# Nanobody design review: the PRD domain of LicT

The surface covered by this nanobody was a largely helical face of the PRD domain of LicT, a transcription antiterminator from Bacillus subtilis. Leucines and aromatic side chains lay there among asparagines and a histidine, with loops along the margins.

Target sequence: DIPIECMEVSEEIISYAKLQLGKKLNDSIYVSLTDHINFAIQRNQKGLDIKNALLWETKRLYKDEFAIGKEALVMVKNKTGVSLPEDEAGFIALHIVNAELNEEMP

Starting nanobody: EVKLVESGGGLVQPGGSLRLSCAASGFISDIILIGWYRQTPGKQRDLVADILLRRTINYGDSVKGRFTISRDNTKNTVYLQMNSLKPEDTAVYYCAARTLRDIQKQYWGQGTQVTVSS

Modelled complex:
């Protein structure tokens, strides 16, 4: 079961991303991002944060999406009280980029 | 789980060409990075080329200009066209992929041998 706060913050992030990018995002992002954020919070609360192996590439290649990812961490903190590391901004950015590509390429 | 199967390796003379293929199957919808590494005995696997998010291509310095990576979006197959081959390109070539769901886990194929020799 996924906490309602995770679902609510995911919707907020996705709405913000659509506005900032001016793009549609494939609807699969709602499930994938919500699942990711829920597990990220659980990992963080257990002291088991994971590194993002693509963090540096994401920052260089997807600057807009990474900026959205950083704002998403603020939204998560405000909704849940959990401060997720920068690696998680990278993960969120990758979910957003993937949703852009899935919408553009069937 | 993602399964990767390489093909196309073999023996070739210096200056020759080979085309490697990597077929991906299983839970492939989440693959965001796929490409090729190579390994000589006693050394670490080195990046040869990869494609990030079906769009952004990166090459190792020693193969730039000679090798071309490409992807057939409809077949979930990634190719490595290797031209102007040198003895130093001799290695086992591995297909490798990462998924968005678990980006820390790198999936590997079994490898295909490329030998560049007279």
């Amino acid at each position: 079961d996924i906490p309602i706060e995770c679902m609510e913050v995911s919707e907020e992030i996705i709405s913000y991303a659509k506005l900032q990018l001016g793009k549609k995002l494939n609807d699969s992002i709602y499930v994938s991002l919500t699942d990711h954020i829920n597990f990220a919070i659980q990992r963080n609360q257990k002291g088991l944060d994971i590194k993002n192996a693509l963090l540096w590439e994401t920052k260089r290649l997807y600057k807009d999406e990474f900026a959205i990812g950083k704002e998403a961490l603020v939204m998560v903190k405000n909704k849940t009280g959990v401060s997720l590391p920068e690696d998680e901004a990278g993960f969120i950015a990758l979910h957003i980029v993937n949703a852009e590509l899935n919408e553009e390429m069937p | 789980e993602v399964k990767l199967v390489e093909s196309g390796g073999g023996l070739v003379q210096p200056g020759g060409s080979l085309r490697l293929s990597c077929a991906a199957s299983g839970f492939i919808s989440d693959i965001i990075l796929i490409g090729w590494y190579r390994q000589t005995p006693g050394k670490q696997r080195d990046l040869v080329a990869d494609i990030l998010l079906r769009r952004t291509i990166n090459y190792g310095d020693s193969v730039k200009g000679r090798f071309t990576i490409s992807r057939d979006n409809t077949k979930n197959t990634v190719y490595l066209q290797m031209n102007s081959l040198k003895p130093e390109d001799t290695a086992v070539y591995y297909c490798a992929a990462r998924t968005l769901r678990d980006i820390q886990k790198q999936y590997w194929g079994q490898g295909t041998q490329v030998t560049v020799s007279s």

Structures and outcomes alike were computed: a prediction of the interface, not an assay, decided each verdict. Numbering runs sequentially along each chain and follows no antibody scheme.

In the starting model, the binder's CDR2 lay against target Leu61, Tyr62 and the stretch from Val97 to Glu104. CDR3 covered target Leu54, Phe91, Leu94 and His95 and reached Lys51. Both loops touched target Asn98.

## The nonpolar contacts of CDR2 and CDR3

What Ile32→Val/Leu53→Asn did, basically, was reduce predicted binding sharply from that of the starting design. Binder Leu53, in CDR2, had rested against target Tyr62, Val97, Asn98 and Leu101, while Ile32, in CDR1, only grazed target Leu54, Leu94 and Asn98. The mutant could not be placed reliably. A polar amide is costly to bury in a mostly nonpolar patch, making Asn53 the likelier cause, although neither mutation was tried alone.

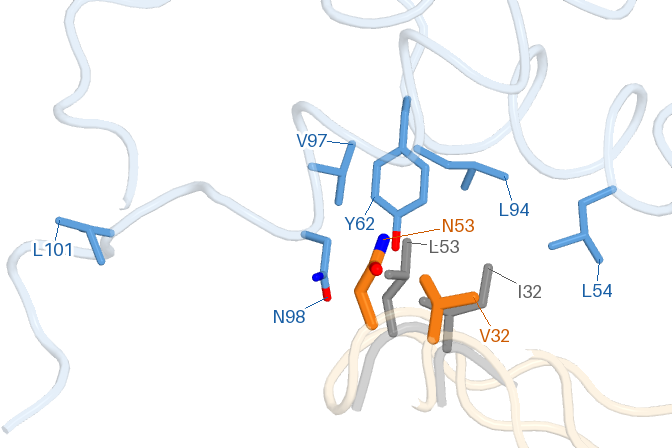
Binder Leu53→Asn and Ile32→Val, with old side chains in gray, new ones in orange, and target Leu54, Tyr62, Leu94, Val97, Asn98 and Leu101 in blue. In every panel, a dashed line is a polar contact in that particular model; the description keeps to bonds found in a majority of the models.

Were the binder to take on Leu100→Gln/Ile103→Gln, the computed result would be a loss of binding. In CDR3, Leu100 had covered target Leu94, His95 and Asn98, and Ile103 had met target Leu54 and Phe91. With glutamines there, no dependable pose emerged. The pair probably gave up the benefit of burying hydrocarbon against hydrocarbon.

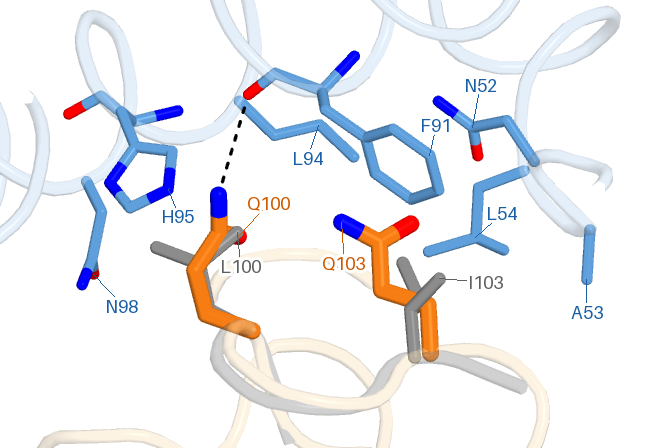
Binder Leu100→Gln/Ile103→Gln beside target Leu54, Phe91, Leu94, His95 and Asn98.

Adding Thr56→Ile/Ile103→Val was expected to make binding slightly tighter, and this mutant became the running best. In CDR2, Ile56 kept the threonine's contact with target Leu61 but gave up its hydrogen bond to Tyr62. Binder Val103 retained target Leu54 and Phe91 and added Ala53, while binder Leu53 lost target Asn98. A more hydrophobic neighbour for Leu61 or a neater fit in CDR3 could have supplied the small gain; the two were not separated.

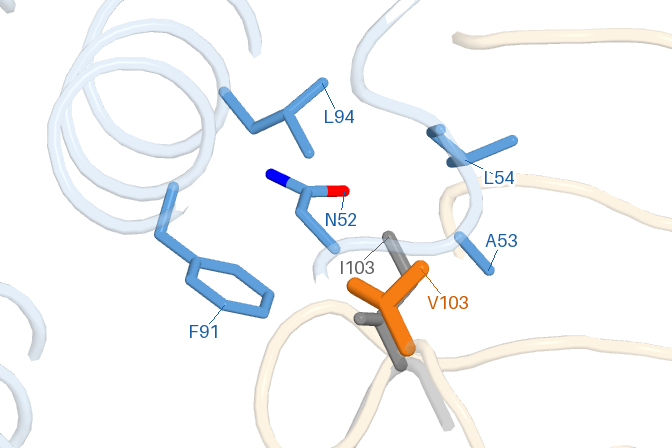
Binder Ile103→Val with target Asn52, Ala53, Leu54, Phe91 and Leu94.

Taken alone, the Leu100→Asn mutant was predicted to bind far less tightly than the running best. The leucine had sat on target Leu94, His95 and Asn98, and its replacement left the binder without a credible placement. Asparagine is close to leucine in size but polar, which suggested that this part of the helix needed a hydrophobic partner.

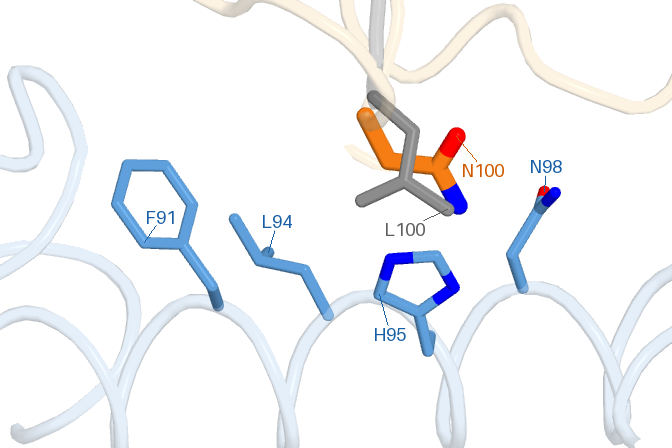
Binder Leu100→Asn facing target Phe91, Leu94, His95 and Asn98.

With Thr99→Asp/Val103→Phe engineered into CDR3, the binder was modelled as an essentially unchanged partner, and the pair was not kept. Position 99 had no persistent target contact either way. Binder Phe103 held target Leu54 and Phe91 but not Ala53. CDR1 gained hydrogen bonds to target Asn98 and Asn102, while binder Ile32 traded target Leu54 for Asn98 and binder Gln104 released target Lys51. These gains and losses may have cancelled.

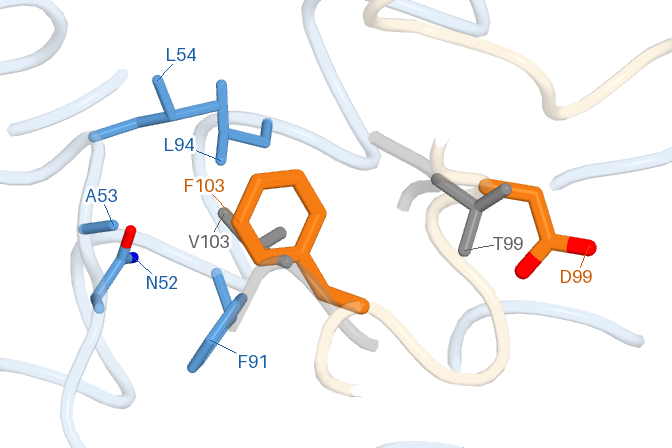
Binder Val103→Phe and Thr99→Asp, shown with target Ala53, Leu54, Phe91 and Leu94.

## The polar margins and the Phe91 patch

What Gln104→Phe did was lower predicted binding. This CDR3 glutamine had lain against target Lys51 and hydrogen-bonded to its backbone. A phenyl ring cannot make that bond, but the mutant's pose was too uncertain to show whether this was the cause.

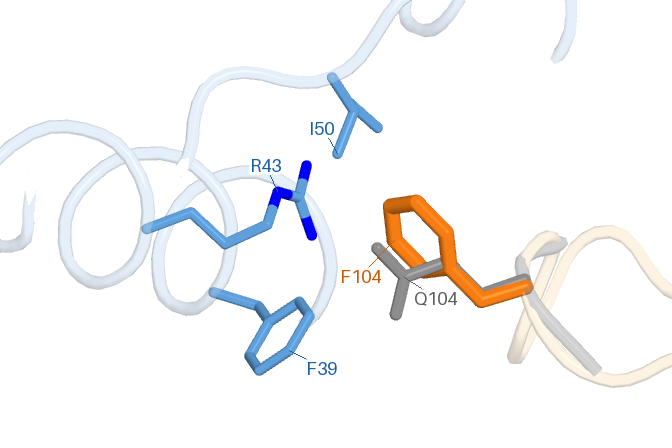
Binder Gln104→Phe, with the old binder laid onto the new pose, near target Phe39, Arg43 and Ile50.

Had the binder taken on Arg54→Gly/Val103→Ile, the expected result would have been a large loss of binding. Binder Arg54, in CDR2, had hydrogen-bonded to target Asn102, and Val103 had touched target Ala53, Leu54 and Phe91; the mutant gave no trustworthy pose. Since the starting design had accommodated Ile103, suspicion fell on the glycine, which removed a side chain and may have loosened the loop.

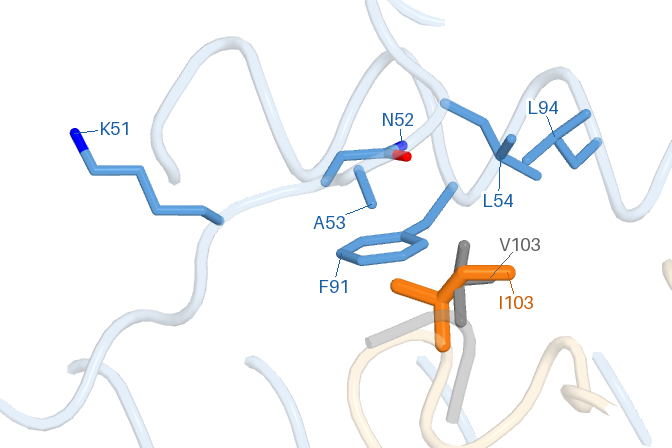
Binder Val103→Ile among target Lys51, Ala53, Leu54, Phe91 and Leu94.

Adding Val103→Pro was predicted to make binding weaker. Proline kept target Phe91 but lost Ala53 and Leu54. Binder Ile32 also came off target Leu54, and Gln104 moved its packing from target Lys51 to Ile50. The constrained ring probably covered this patch less well than valine had.

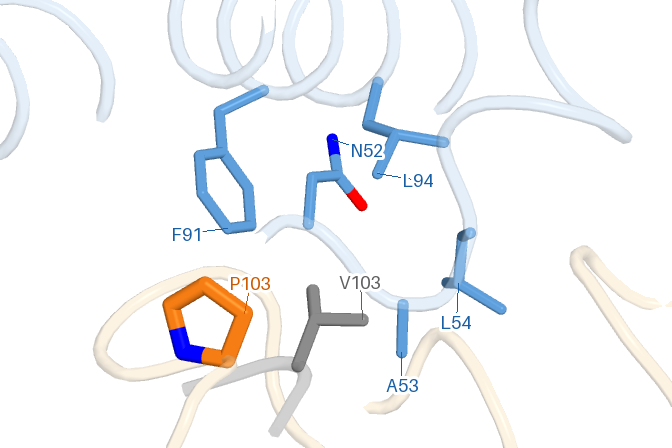
Binder Val103→Pro next to target Ala53, Leu54, Phe91 and Leu94.

## Around target Leu54 and Leu61

On its own, the Leu33→Tyr mutant was computed to bind less tightly than the running best. Binder Leu33, in CDR1, had only brushed target Leu54, and tyrosine found no lasting contact. The losses appeared elsewhere: binder Leu53 left target Val97 and Leu101, and binder Leu100 left target Asn98. The larger ring may have crowded the neighbouring loops out of position.

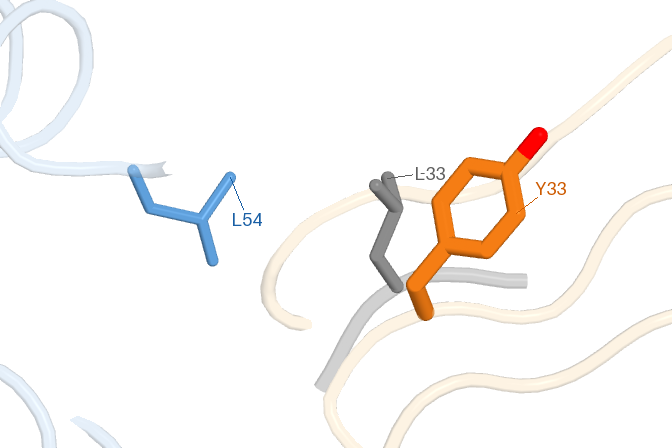
Binder Leu33→Tyr and target Leu54.

With Leu52→Phe/Val103→Pro built in, the target was expected to find the binder much the same partner, and neither mutation was carried forward. In CDR2, Leu52 had skimmed target Leu54, Glu57 and Leu61, whereas phenylalanine pressed against these and Leu94. Binder Pro103 again kept only target Phe91. Because proline alone had been unfavorable, Phe52 appeared to compensate, plausibly through fuller packing. It was never tried alongside Val103.

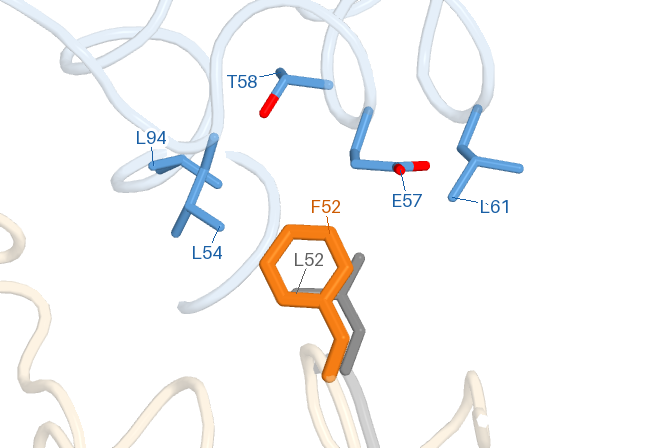
Binder Leu52→Phe with target Leu54, Glu57, Thr58, Leu61 and Leu94.

The modelled effect of Arg55→Phe/Ile56→Val was to reduce binding. Position 55 in CDR2 exchanged a salt bridge with target Glu104 for packing against Leu101 and Met105, while binder Val56 still reached target Leu61. Other new contacts, including binder Leu52 with target Tyr62, did not rescue the mutant. The lost charge pair or the smaller side chain at 56 could have been responsible.

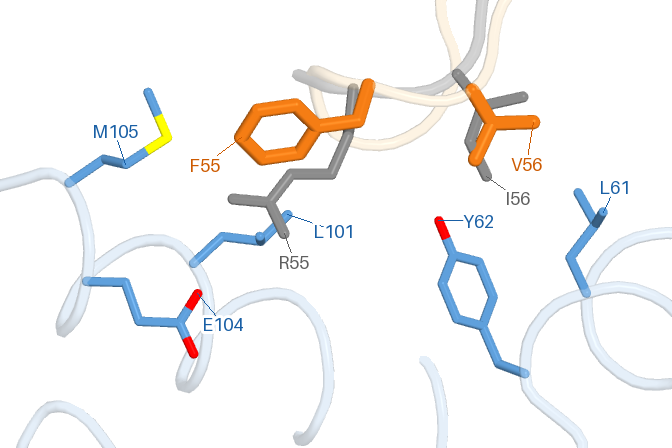
Binder Arg55→Phe/Ile56→Val beside target Leu61, Tyr62, Leu101, Glu104 and Met105.

## The CDR3 edge near target Lys51

Were the binder to carry Gln104→Gly, the predicted result would be little change in binding. Glycine lost the packing and backbone hydrogen bond with target Lys51 and scarcely reached Ile50. Binder Val103 shifted from target Ala53 and Leu54 to Ile50. The Lys51 contacts therefore seemed dispensable, though the running best kept its glutamine.

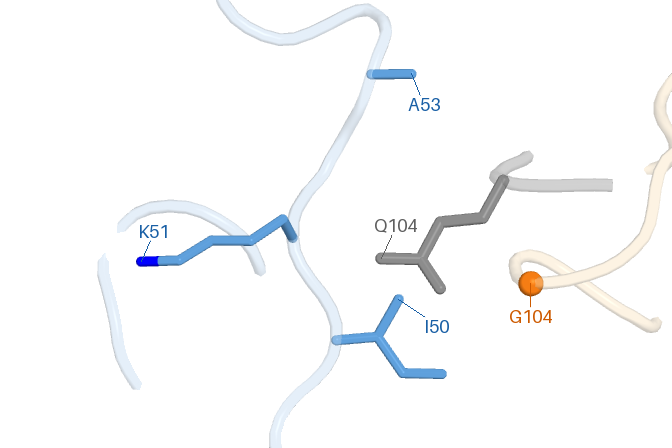
Binder Gln104→Gly near target Ile50, Lys51 and Ala53.

Adding Gln104→Trp was expected to make binding no different, and it was not adopted. Tryptophan leaned on target Ile50 in place of Lys51. Binder Arg54 gained a hydrogen bond to the backbone of target Met105, and binder Val103 lost target Ala53. With both glycine and tryptophan tolerated, neither bulk nor the missing hydrogen bond explained the earlier phenylalanine result.

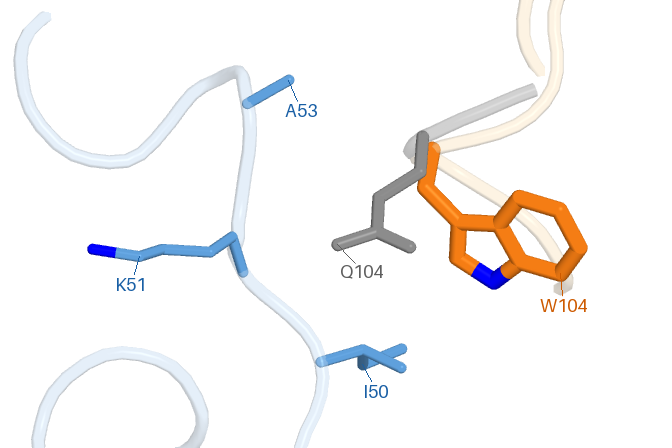
Binder Gln104→Trp near target Ile50, Lys51 and Ala53.

## CDR1 and CDR2 along the Asn98 helix

The Asp30→Leu/Arg54→His mutant was predicted to bind more tightly than the running best, and replaced it. In CDR1, Asp30 had made no stable contact, and leucine lightly touched target Asn98. Binder His54 gave up the arginine's hydrogen bond to target Asn102 and settled against Tyr62 and Leu101, bonding to the tyrosine through both backbone and side chain.

Binder Leu52 also engaged target Tyr62, and Ile32 met target Asn98, while packing on target Leu61, Ala53 and Lys51 fell away. A compact ring able both to pack and to hydrogen-bond plausibly suited this mixed surface, but the gain could not be assigned to either mutation alone.

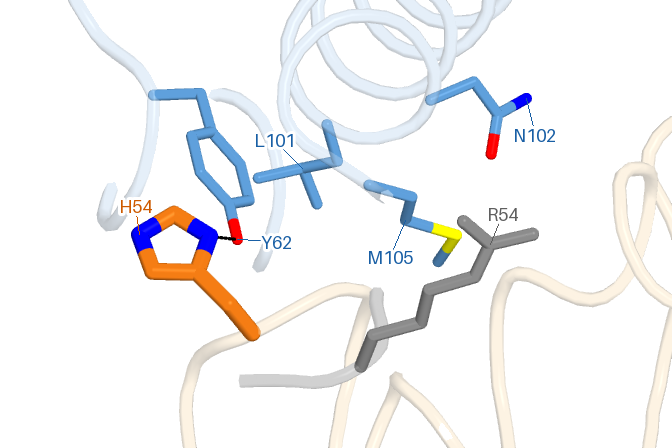
Binder Arg54→His with target Tyr62, Leu101, Asn102 and Met105.

With Leu33→Ala engineered in, the binder was modelled as a tighter partner and became the running best. Alanine lost the leucine's marginal touch on target Leu54 and made no regular contact itself, but the pose shifted. The backbone of binder Ile31 now hydrogen-bonded to target Asn98, and binder Leu52 and Leu53 closed on target Leu54. In exchange, binder Ile32 left target Asn98, and Leu52 lost its packing on target Glu57 and its backbone bond to Tyr62. Together with the tyrosine result, this suggested that less bulk at 33 let the surrounding loops seat better.

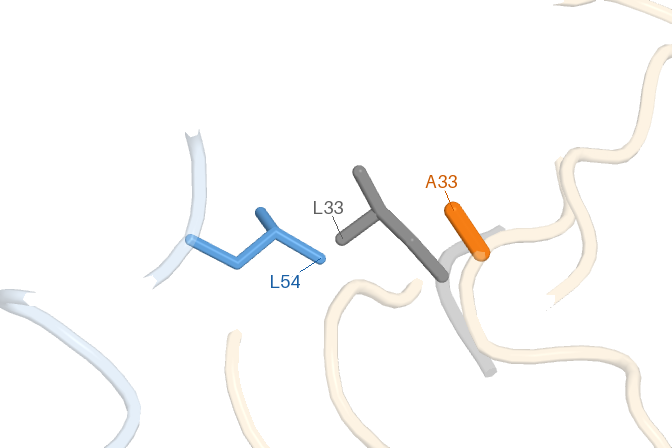
Binder Leu33→Ala and target Leu54.

What Leu30→Gly did was weaken computed binding. In the shifted pose, binder Leu30 had made glancing contact with target Ser32, His95 and Asn98. Glycine offered a backbone hydrogen bond to Asn98 instead. The light packing may have been worth more than it looked, or glycine may have made CDR1 too flexible.

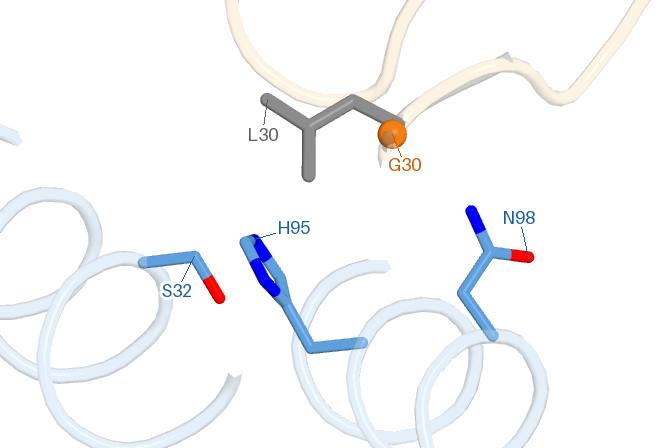
Binder Leu30→Gly facing target Ser32, His95 and Asn98.

Had the binder taken on His54→Phe, the predicted result would have been a severe loss of binding. Histidine had by now been hydrogen-bonding to target Asn98 while resting on Leu101. Phenylalanine lay against target Val97, Asn98 and Leu101 but could not form that bond. Binder Ile31 lost its backbone bond to Asn98 too, and binder Ile32 and Leu52 left target Leu54. New contacts from binder Leu30 and Arg55 did not make up the difference. The likely lesson was that position 54 needed a polar group, which both arginine and histidine had supplied.

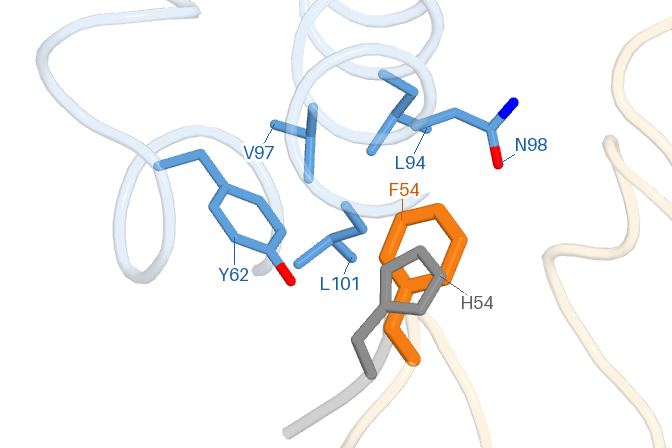
Binder His54→Phe among target Tyr62, Leu94, Val97, Asn98 and Leu101.

## The whole interface

The overall best design carried Asp30→Leu/Leu33→Ala/Arg54→His/Thr56→Ile/Ile103→Val. It was predicted to bind far better than the start, with moderate confidence in the modelled interface.

Final nanobody: EVKLVESGGGLVQPGGSLRLSCAASGFISLIIAIGWYRQTPGKQRDLVADILLHRIINYGDSVKGRFTISRDNTKNTVYLQMNSLKPEDTAVYYCAARTLRDVQKQYWGQGTQVTVSS

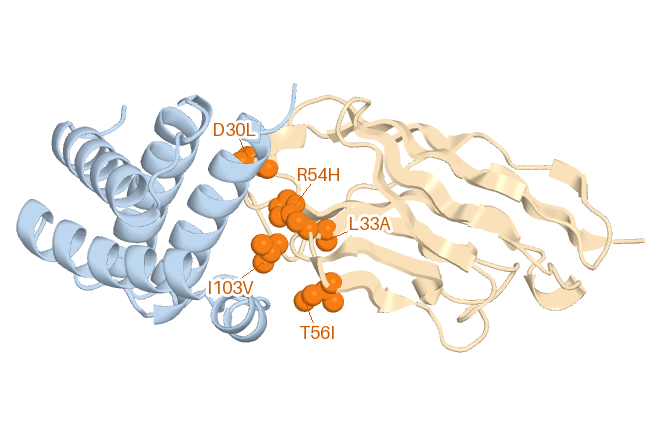
The whole final complex, with the target in pale blue, the binder in pale orange and the side chains that differ from the start as orange spheres.

The predictions favored nonpolar side chains over the target's leucine-rich centre. Binder Leu53 lay on target Leu54, Glu57, Leu61 and Leu94, flanked by binder Ile32, Leu52 and Ile56. In CDR3, Leu100 covered target Leu94 and His95, and Val103 met target Phe91. Every mutant with a polar amide at binder position 53, 100 or 103 fared worse, though only position 100 was tested that way alone.

Around that centre, the predictions favored hydrogen bonds to target Asn98, made by binder His54 and the backbones of Ser29 and Ile31. They also preferred a small residue at binder position 33 and leucine over glycine at 30. Binder Arg55, which ended against target Tyr62, seemed safest retained, while position 104 tolerated glycine and tryptophan but not phenylalanine. The other choices to avoid, on this computed evidence, were bulk at 33, proline at 103 without a compensating change, and a residue at 54 with no side-chain hydrogen bond to offer.